Q: What surface of the target does this nanobody cover?

A: The modelled site on the target, a bacterial YdhG-like domain-containing protein, spans loops, strands and helices, and mixes aromatic with charged side chains. All structures and binding effects here are computed, not measured.

Q: The target sequence is: MLRNANSKSNDVLPGGVDEYIEKCPKDVQVRLTDIRIAIQAAAPGSTETVSYFQMPGYFYEGYDYNGMFAWFSFKKPHVRLHVRPPVLEDNKEDLGGYASTKAIVSFPVDRAIPKILVKKLVKASIKAMKQKNESA

The starting nanobody is: EVQLVESGGGLVQAGGSLRLFCAASGFTVSDTYIAWLRQAPGKRREWVALIDDDGDTNYADSVKDRFTISRDNAKNTVSLQMNSLKPEDTAIYFCARQDELGQVLWGQGTQVTVSS

The predicted pose of the binder on its target:
Amino acid sequence: MLRNANSKSNDVLPGGVDEYIEKCPKDVQVRLTDIRIAIQAAAPGSTETVSYFQMPGYFYEGYDYNGMFAWFSFKKPHVRLHVRPPVLEDNKEDLGGYASTKAIVSFPVDRAIPKILVKKLVKASIKAMKQKNESA
Amino acid sequence: EVQLVESGGGLVQAGGSLRLFCAASGFTVSDTYIAWLRQAPGKRREWVALIDDDGDTNYADSVKDRFTISRDNAKNTVSLQMNSLKPEDTAIYFCARQDELGQVLWGQGTQVTVSS
């Protein structure tokens, strides 16, 4: 058991997200990569990890679920963006024909990812996370 | 109102089996993701197994082929069948779910002790 040798990777865990994407079919990999890039562009300086629920996810100051604001996943035949409620309800007109729940919007694998929409939703999710933390 | 309650832990000899249960109230287990995590003394909590809302499962490498997560919608429970137990499986086992607000709901935990 190696102490101290592993402490430098505590804030960044990139291996889990790369591995998650690499296990998916190649056409799915393209879509997940587009979502990943859009999230990173919307959330500069955020940390990327694999969550308690084994999804790539994003946070600034705590990797537990309360500090996270965006996740992505593959659920055939869709790739999915997860954001904090009430972001999807508040932006419902922008979702167009994409299927959604309170927290998940689904994008068909056979179409390009709407990167501008993803960025908008992620920025709104960061704001929702901050508002939740203030009301506690 | 909304709760997860673990049960089924105990003392078992190495090579033995246990079945853990996670009983949910206030929500439906098939509408959410449920995970099992565990925490050994002096260590951080680690992920063990996951069942998603479609019933698809995933496992940590350390338990793959020995542990099975399953769901009983009629009883609103999730279970973890643990076979071929090893002393290193000794831990407090927690079930957890993600609510629609992004918060993780934890159960109280159930102790599993595997003697050599």

Numbering runs sequentially along each chain, without an antibody scheme, and the parent is the best design so far. Would the binder mutation R97N, in CDR3, be expected to raise or lower binding?

A: The start has no reliable pose, so R97 has no assignable partners. Predicted binding stays about the same, and the start remains the parent. The variant cannot be placed reliably either.

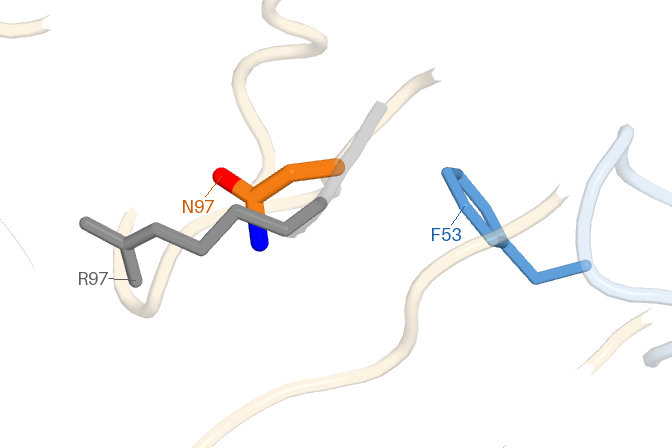
R97N near target F53, with the old side chain gray, the new one orange and target residues blue. Only one of the repeated predictions is pictured each time, with dashes for its possible hydrogen bonds; the text counts only contacts that most of the models share.

Q: After G102M and V104L in CDR3, whose old contacts are likewise unknown, does the binder attach better?

A: Yes, it is predicted to, and both carry forward. A pose emerges, with M102 against target Y65, W71 and H82, and L104 against target Y52, F53 and Y65. Larger hydrophobic side chains plausibly suit these rings, though neither mutation can be credited alone.

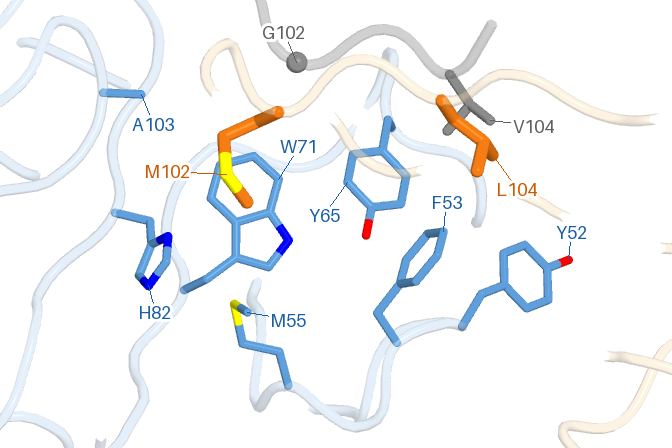
G102M and V104L with target Y52, F53, Y65, W71 and H82.

Q: Binder A35, in CDR1, rests on target F53. True or false: A35E changes binding very little.

A: False; predicted binding deteriorates, and the parent stays. No dependable pose remains. In this parent, a charge beside the ring may be hard to accommodate.

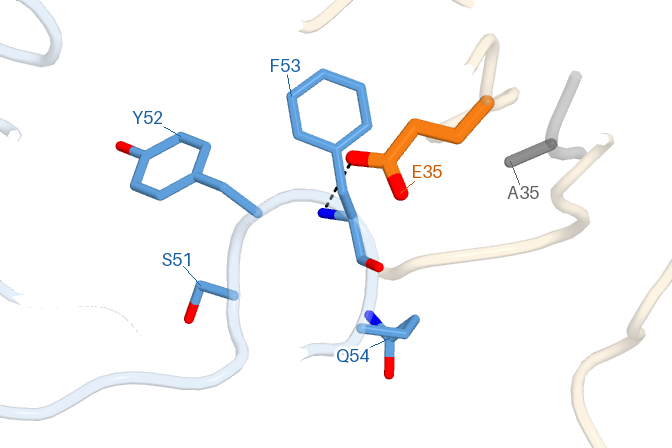
A35E with target S51, Y52, F53 and Q54.

Q: Binder A96, in CDR3, also lies against target F53. True or false: A96L would cost some binding.

A: False; predicted binding is about the same, and the mutation is not kept. L96 reaches target Y52 as well as F53, and binder D52 gains a salt bridge to target K75, yet these additions bring no clear benefit.

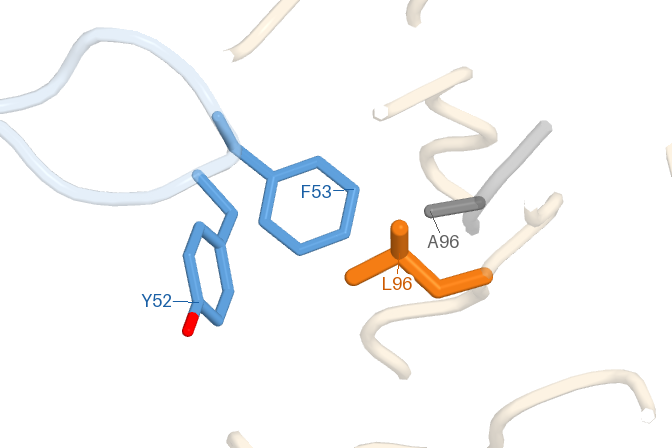
A96L with target Y52 and F53.

Q: This step pairs A35E, at the contact with target F53, with E100D in CDR3, where E100 grazes target A103. Should binding rise or fall?

A: Fall, most likely, so neither is kept. The pose becomes uncertain. A35E alone does similar harm, so the shorter acid at 100 need not be to blame.

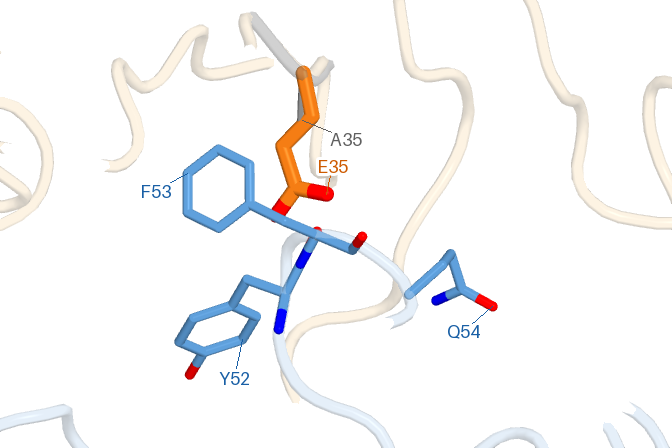
A35E, overlaid on the parent's pose, with target Y52, F53 and Q54.

Q: Binder A35 meets target F53, and L101 in CDR3 meets target K102. Does the binder attach better after A35L and L101G?

A: No, it is predicted to attach far less well, and both are dropped. There is no trustworthy pose to explain why. Leucine might crowd the ring, or glycine might loosen CDR3.

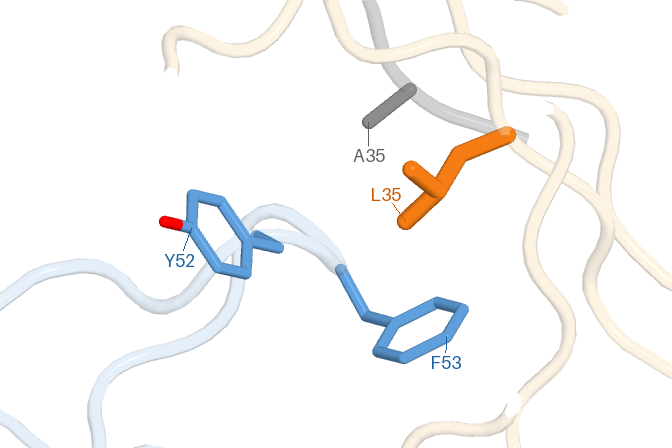
A35L with target Y52 and F53.

Q: In CDR3, Q98 rests on target F53, while Q103 has no lasting partner. True or false: Q98R with Q103D makes little difference.

A: False; predicted binding improves, giving a new parent. R98 lies against target F53, M55 and Y65 and hydrogen-bonds to H82, while D103 forms a salt bridge with target K132. Arginine's long stem and polar tip probably suit this mixed patch.

The pose also shifts. Target K75 pairs with binder D52 and D56 and releases D53, the backbone of binder M102 hydrogen-bonds to target Y65, and binder L37 leaves target Y52.

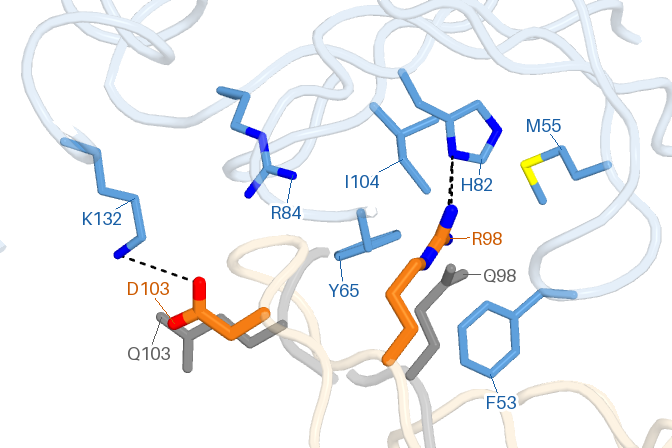
Q98R and Q103D with target F53, M55, Y65, H82 and K132.

Q: Binder R98 holds those contacts, and A96 now only brushes target F53. True or false: A96K with R98F would cost binding.

A: True, predicted binding drops, and the parent stands. K96 finds no steady partner. F98 contacts target F53, M55, W71 and H82, but its ring cannot supply arginine's hydrogen bond, which may contribute. In the shifted pose, binder Y33 and W47 gain hydrogen bonds, while binder R45 loses its salt bridge to target D11 and M102 its backbone bond to target Y65.

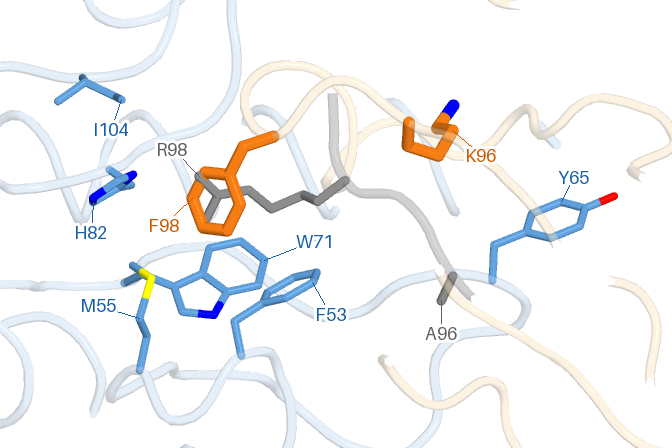
A96K and R98F with target F53, M55, Y65, W71 and H82.

Q: Binder D54, in CDR2, pairs with target K75, R97 skims target F53, and L104 sits against target Y52, F53 and Y65. Would D54S, R97P and L104S raise or lower binding?

A: Lower it greatly, by prediction, and none is kept. No reliable pose survives. The serines give up a charge and a hydrophobic contact, and proline may distort CDR3, but these effects cannot be separated.

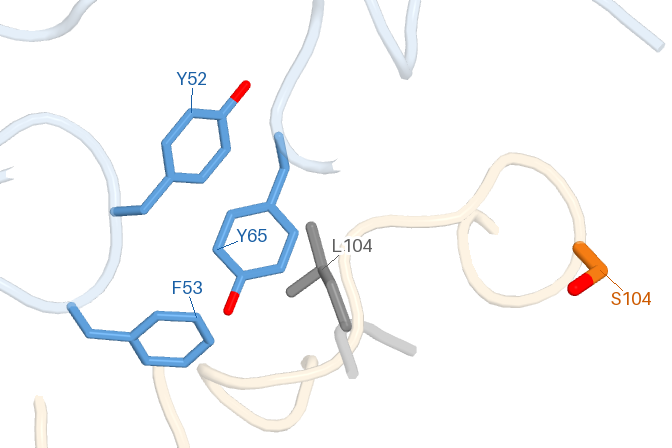
L104S, overlaid on the parent's pose, with target Y52, F53 and Y65.

Q: Binder I34, in CDR1, has no consistent target contact. Is attachment better after I34V?

A: Yes, modelled attachment improves, and this becomes the parent. V34 only grazes target F53, while the binder's framework W106 gains contact with target Y52. The effect is probably indirect, with the smaller side chain letting its neighbours settle differently.

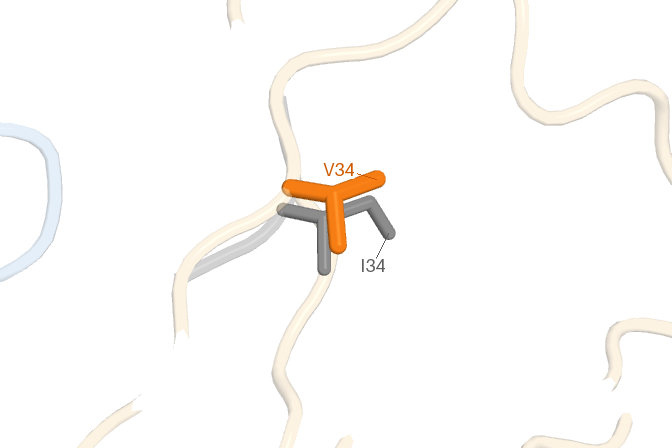
I34V, with no target residue near enough to draw.

Q: Binder R98 engages target F53, M55, Y65 and H82. True or false: the reversal R98Q hardly changes binding.

A: False; predicted binding deteriorates sharply, so arginine stays. Q98 touches target F53 and W71 but loses M55, Y65 and the bond to H82, and binder R44 leaves target L13. This step isolates position 98, suggesting that arginine's reach and hydrogen bonding matter.

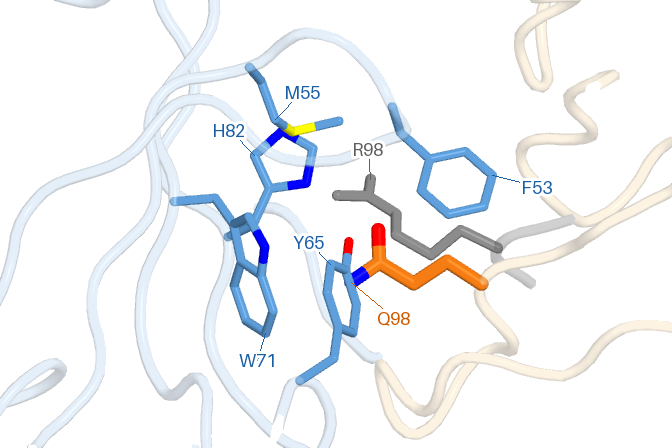
R98Q with target F53, M55, Y65, W71 and H82.

Q: Binder Y33, in CDR1, covers target F53 and M55, and L104 meets target F53 and Y65. True or false: Y33L with L104A would sacrifice binding.

A: True, the predicted loss is large, and both are discarded. The binder can no longer be placed with confidence. Shrinking both side chains probably strips packing from target F53, though either could dominate.

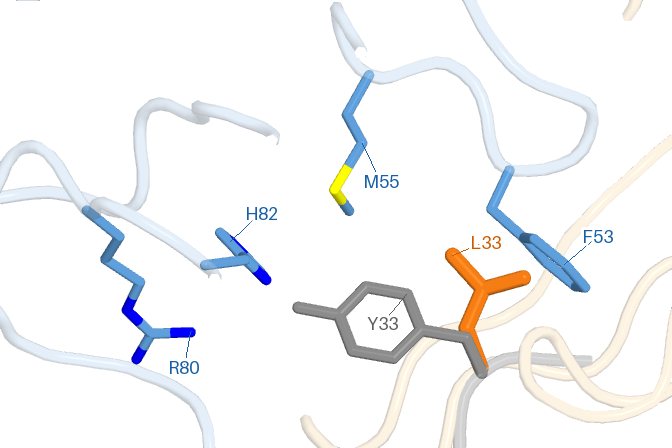
Y33L, overlaid on the parent's pose, with target F53, M55, R80 and H82.

Q: Binder R97 brushes target F53, and D103 pairs with target K132. Should R97Y with D103E strengthen or weaken binding?

A: Weaken it greatly, most likely, so the parent is unchanged. Y97 still brushes target F53, and E103 keeps the salt bridge while also lying against K132. The contacts do not explain the loss.

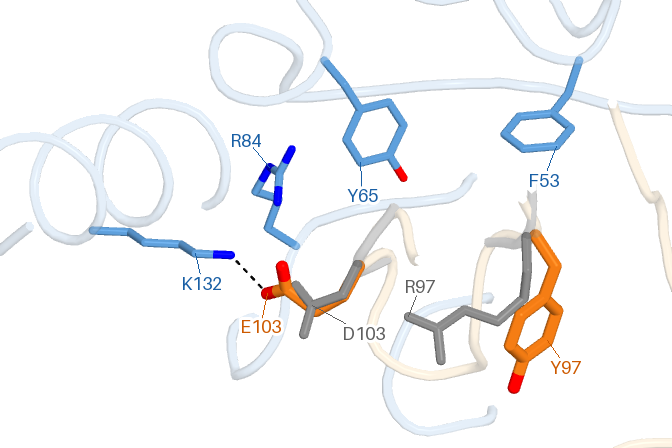
R97Y and D103E with target F53, Y65, R84 and K132.

Q: Binder A35 touches target F53, N58 in CDR2 has no steady partner, and L101 now rests on target P85. Does the binder attach better after A35E, N58K and L101S?

A: Yes, far better in the prediction, and all three carry forward. E35 lies against target F53 and hydrogen-bonds to its backbone. K58 lightly touches target Y20 and Q54, and S101 skims target P85 and K102. Binder M102 gains contact with target P85, while W106 leaves target Y52.

The backbone bond may offset the cost of burying glutamate. Since A35E hurts an earlier parent, its value seems to depend on the surrounding sequence, and no single mutation earns the credit.

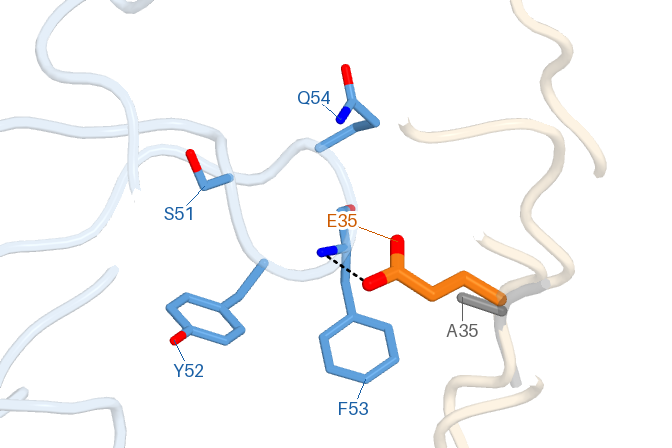
A35E with target S51, Y52, F53 and Q54.

Q: Binder D52, in CDR2, pairs with target K75, R98 engages target F53, M55, Y65 and H82, and S101 skims target P85 and K102. True or false: D52Q, R98Y and S101Q change binding very little.

A: False; computed binding falls steeply, and none is kept. Q52 has only a hydrogen bond to target K75, Y98 touches target F53 and W71, and Q101 makes a backbone hydrogen bond with target R84. The pose shifts, pairing binder D103 with target R84 but breaking salt bridges from binder R45 and D54 to target D11 and R80, respectively. Losing arginine 98 is a plausible cause, though not isolated here.

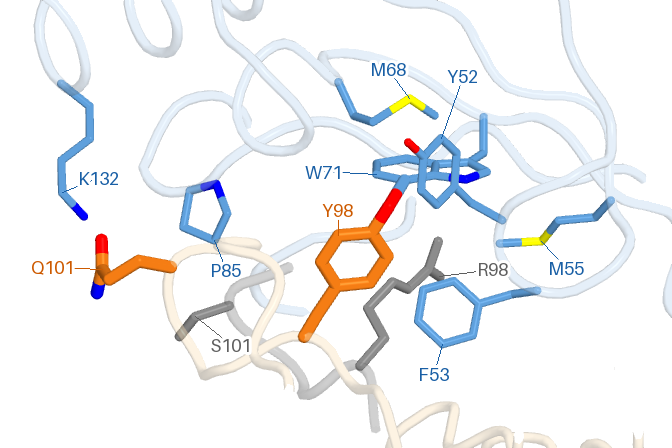
R98Y and S101Q with target Y52, F53, M55, W71 and P85.

Q: Which design is best overall?

A: The one carrying I34V, A35E, N58K, Q98R, L101S, G102M, Q103D and V104L. It has a confidently modelled interface and is predicted to bind far better than the start.

Its sequence is: EVQLVESGGGLVQAGGSLRLFCAASGFTVSDTYVEWLRQAPGKRREWVALIDDDGDTKYADSVKDRFTISRDNAKNTVSLQMNSLKPEDTAIYFCARRDESMDLLWGQGTQVTVSS

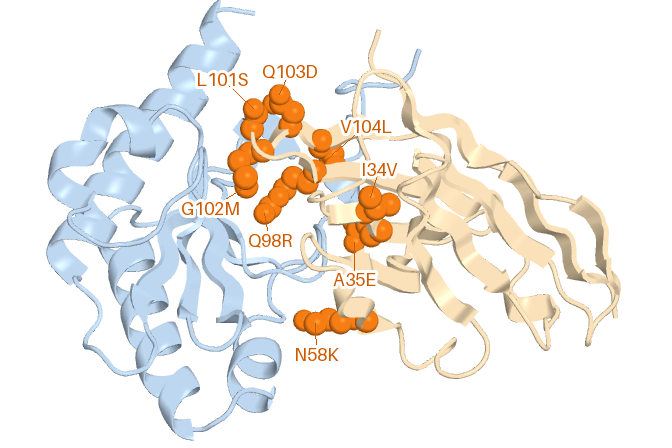
The final complex, with the target pale blue, the binder pale orange and side chains that differ from the start as orange spheres.

Q: What does this target want from a binder?

A: The predictions favor aromatic and hydrophobic packing around target F53, from binder Y33, L50 and L104, with M102 against nearby target W71 and P85. Arginine at 98 has the clearest support, combining packing with a hydrogen bond to target H82. Valine is preferred to isoleucine at 34, and glutamate at 35 fits only in some contexts.

Around that core, they favor complementary charges: binder aspartates 52, 53, 54 and 56 facing target K75 and R80, D103 facing target K132, and R45 facing target D11. They argue against replacing R98 and, from combined mutations only, against shrinking Y33 or L104, neutralizing the CDR2 acids, or pairing R97Y with D103E.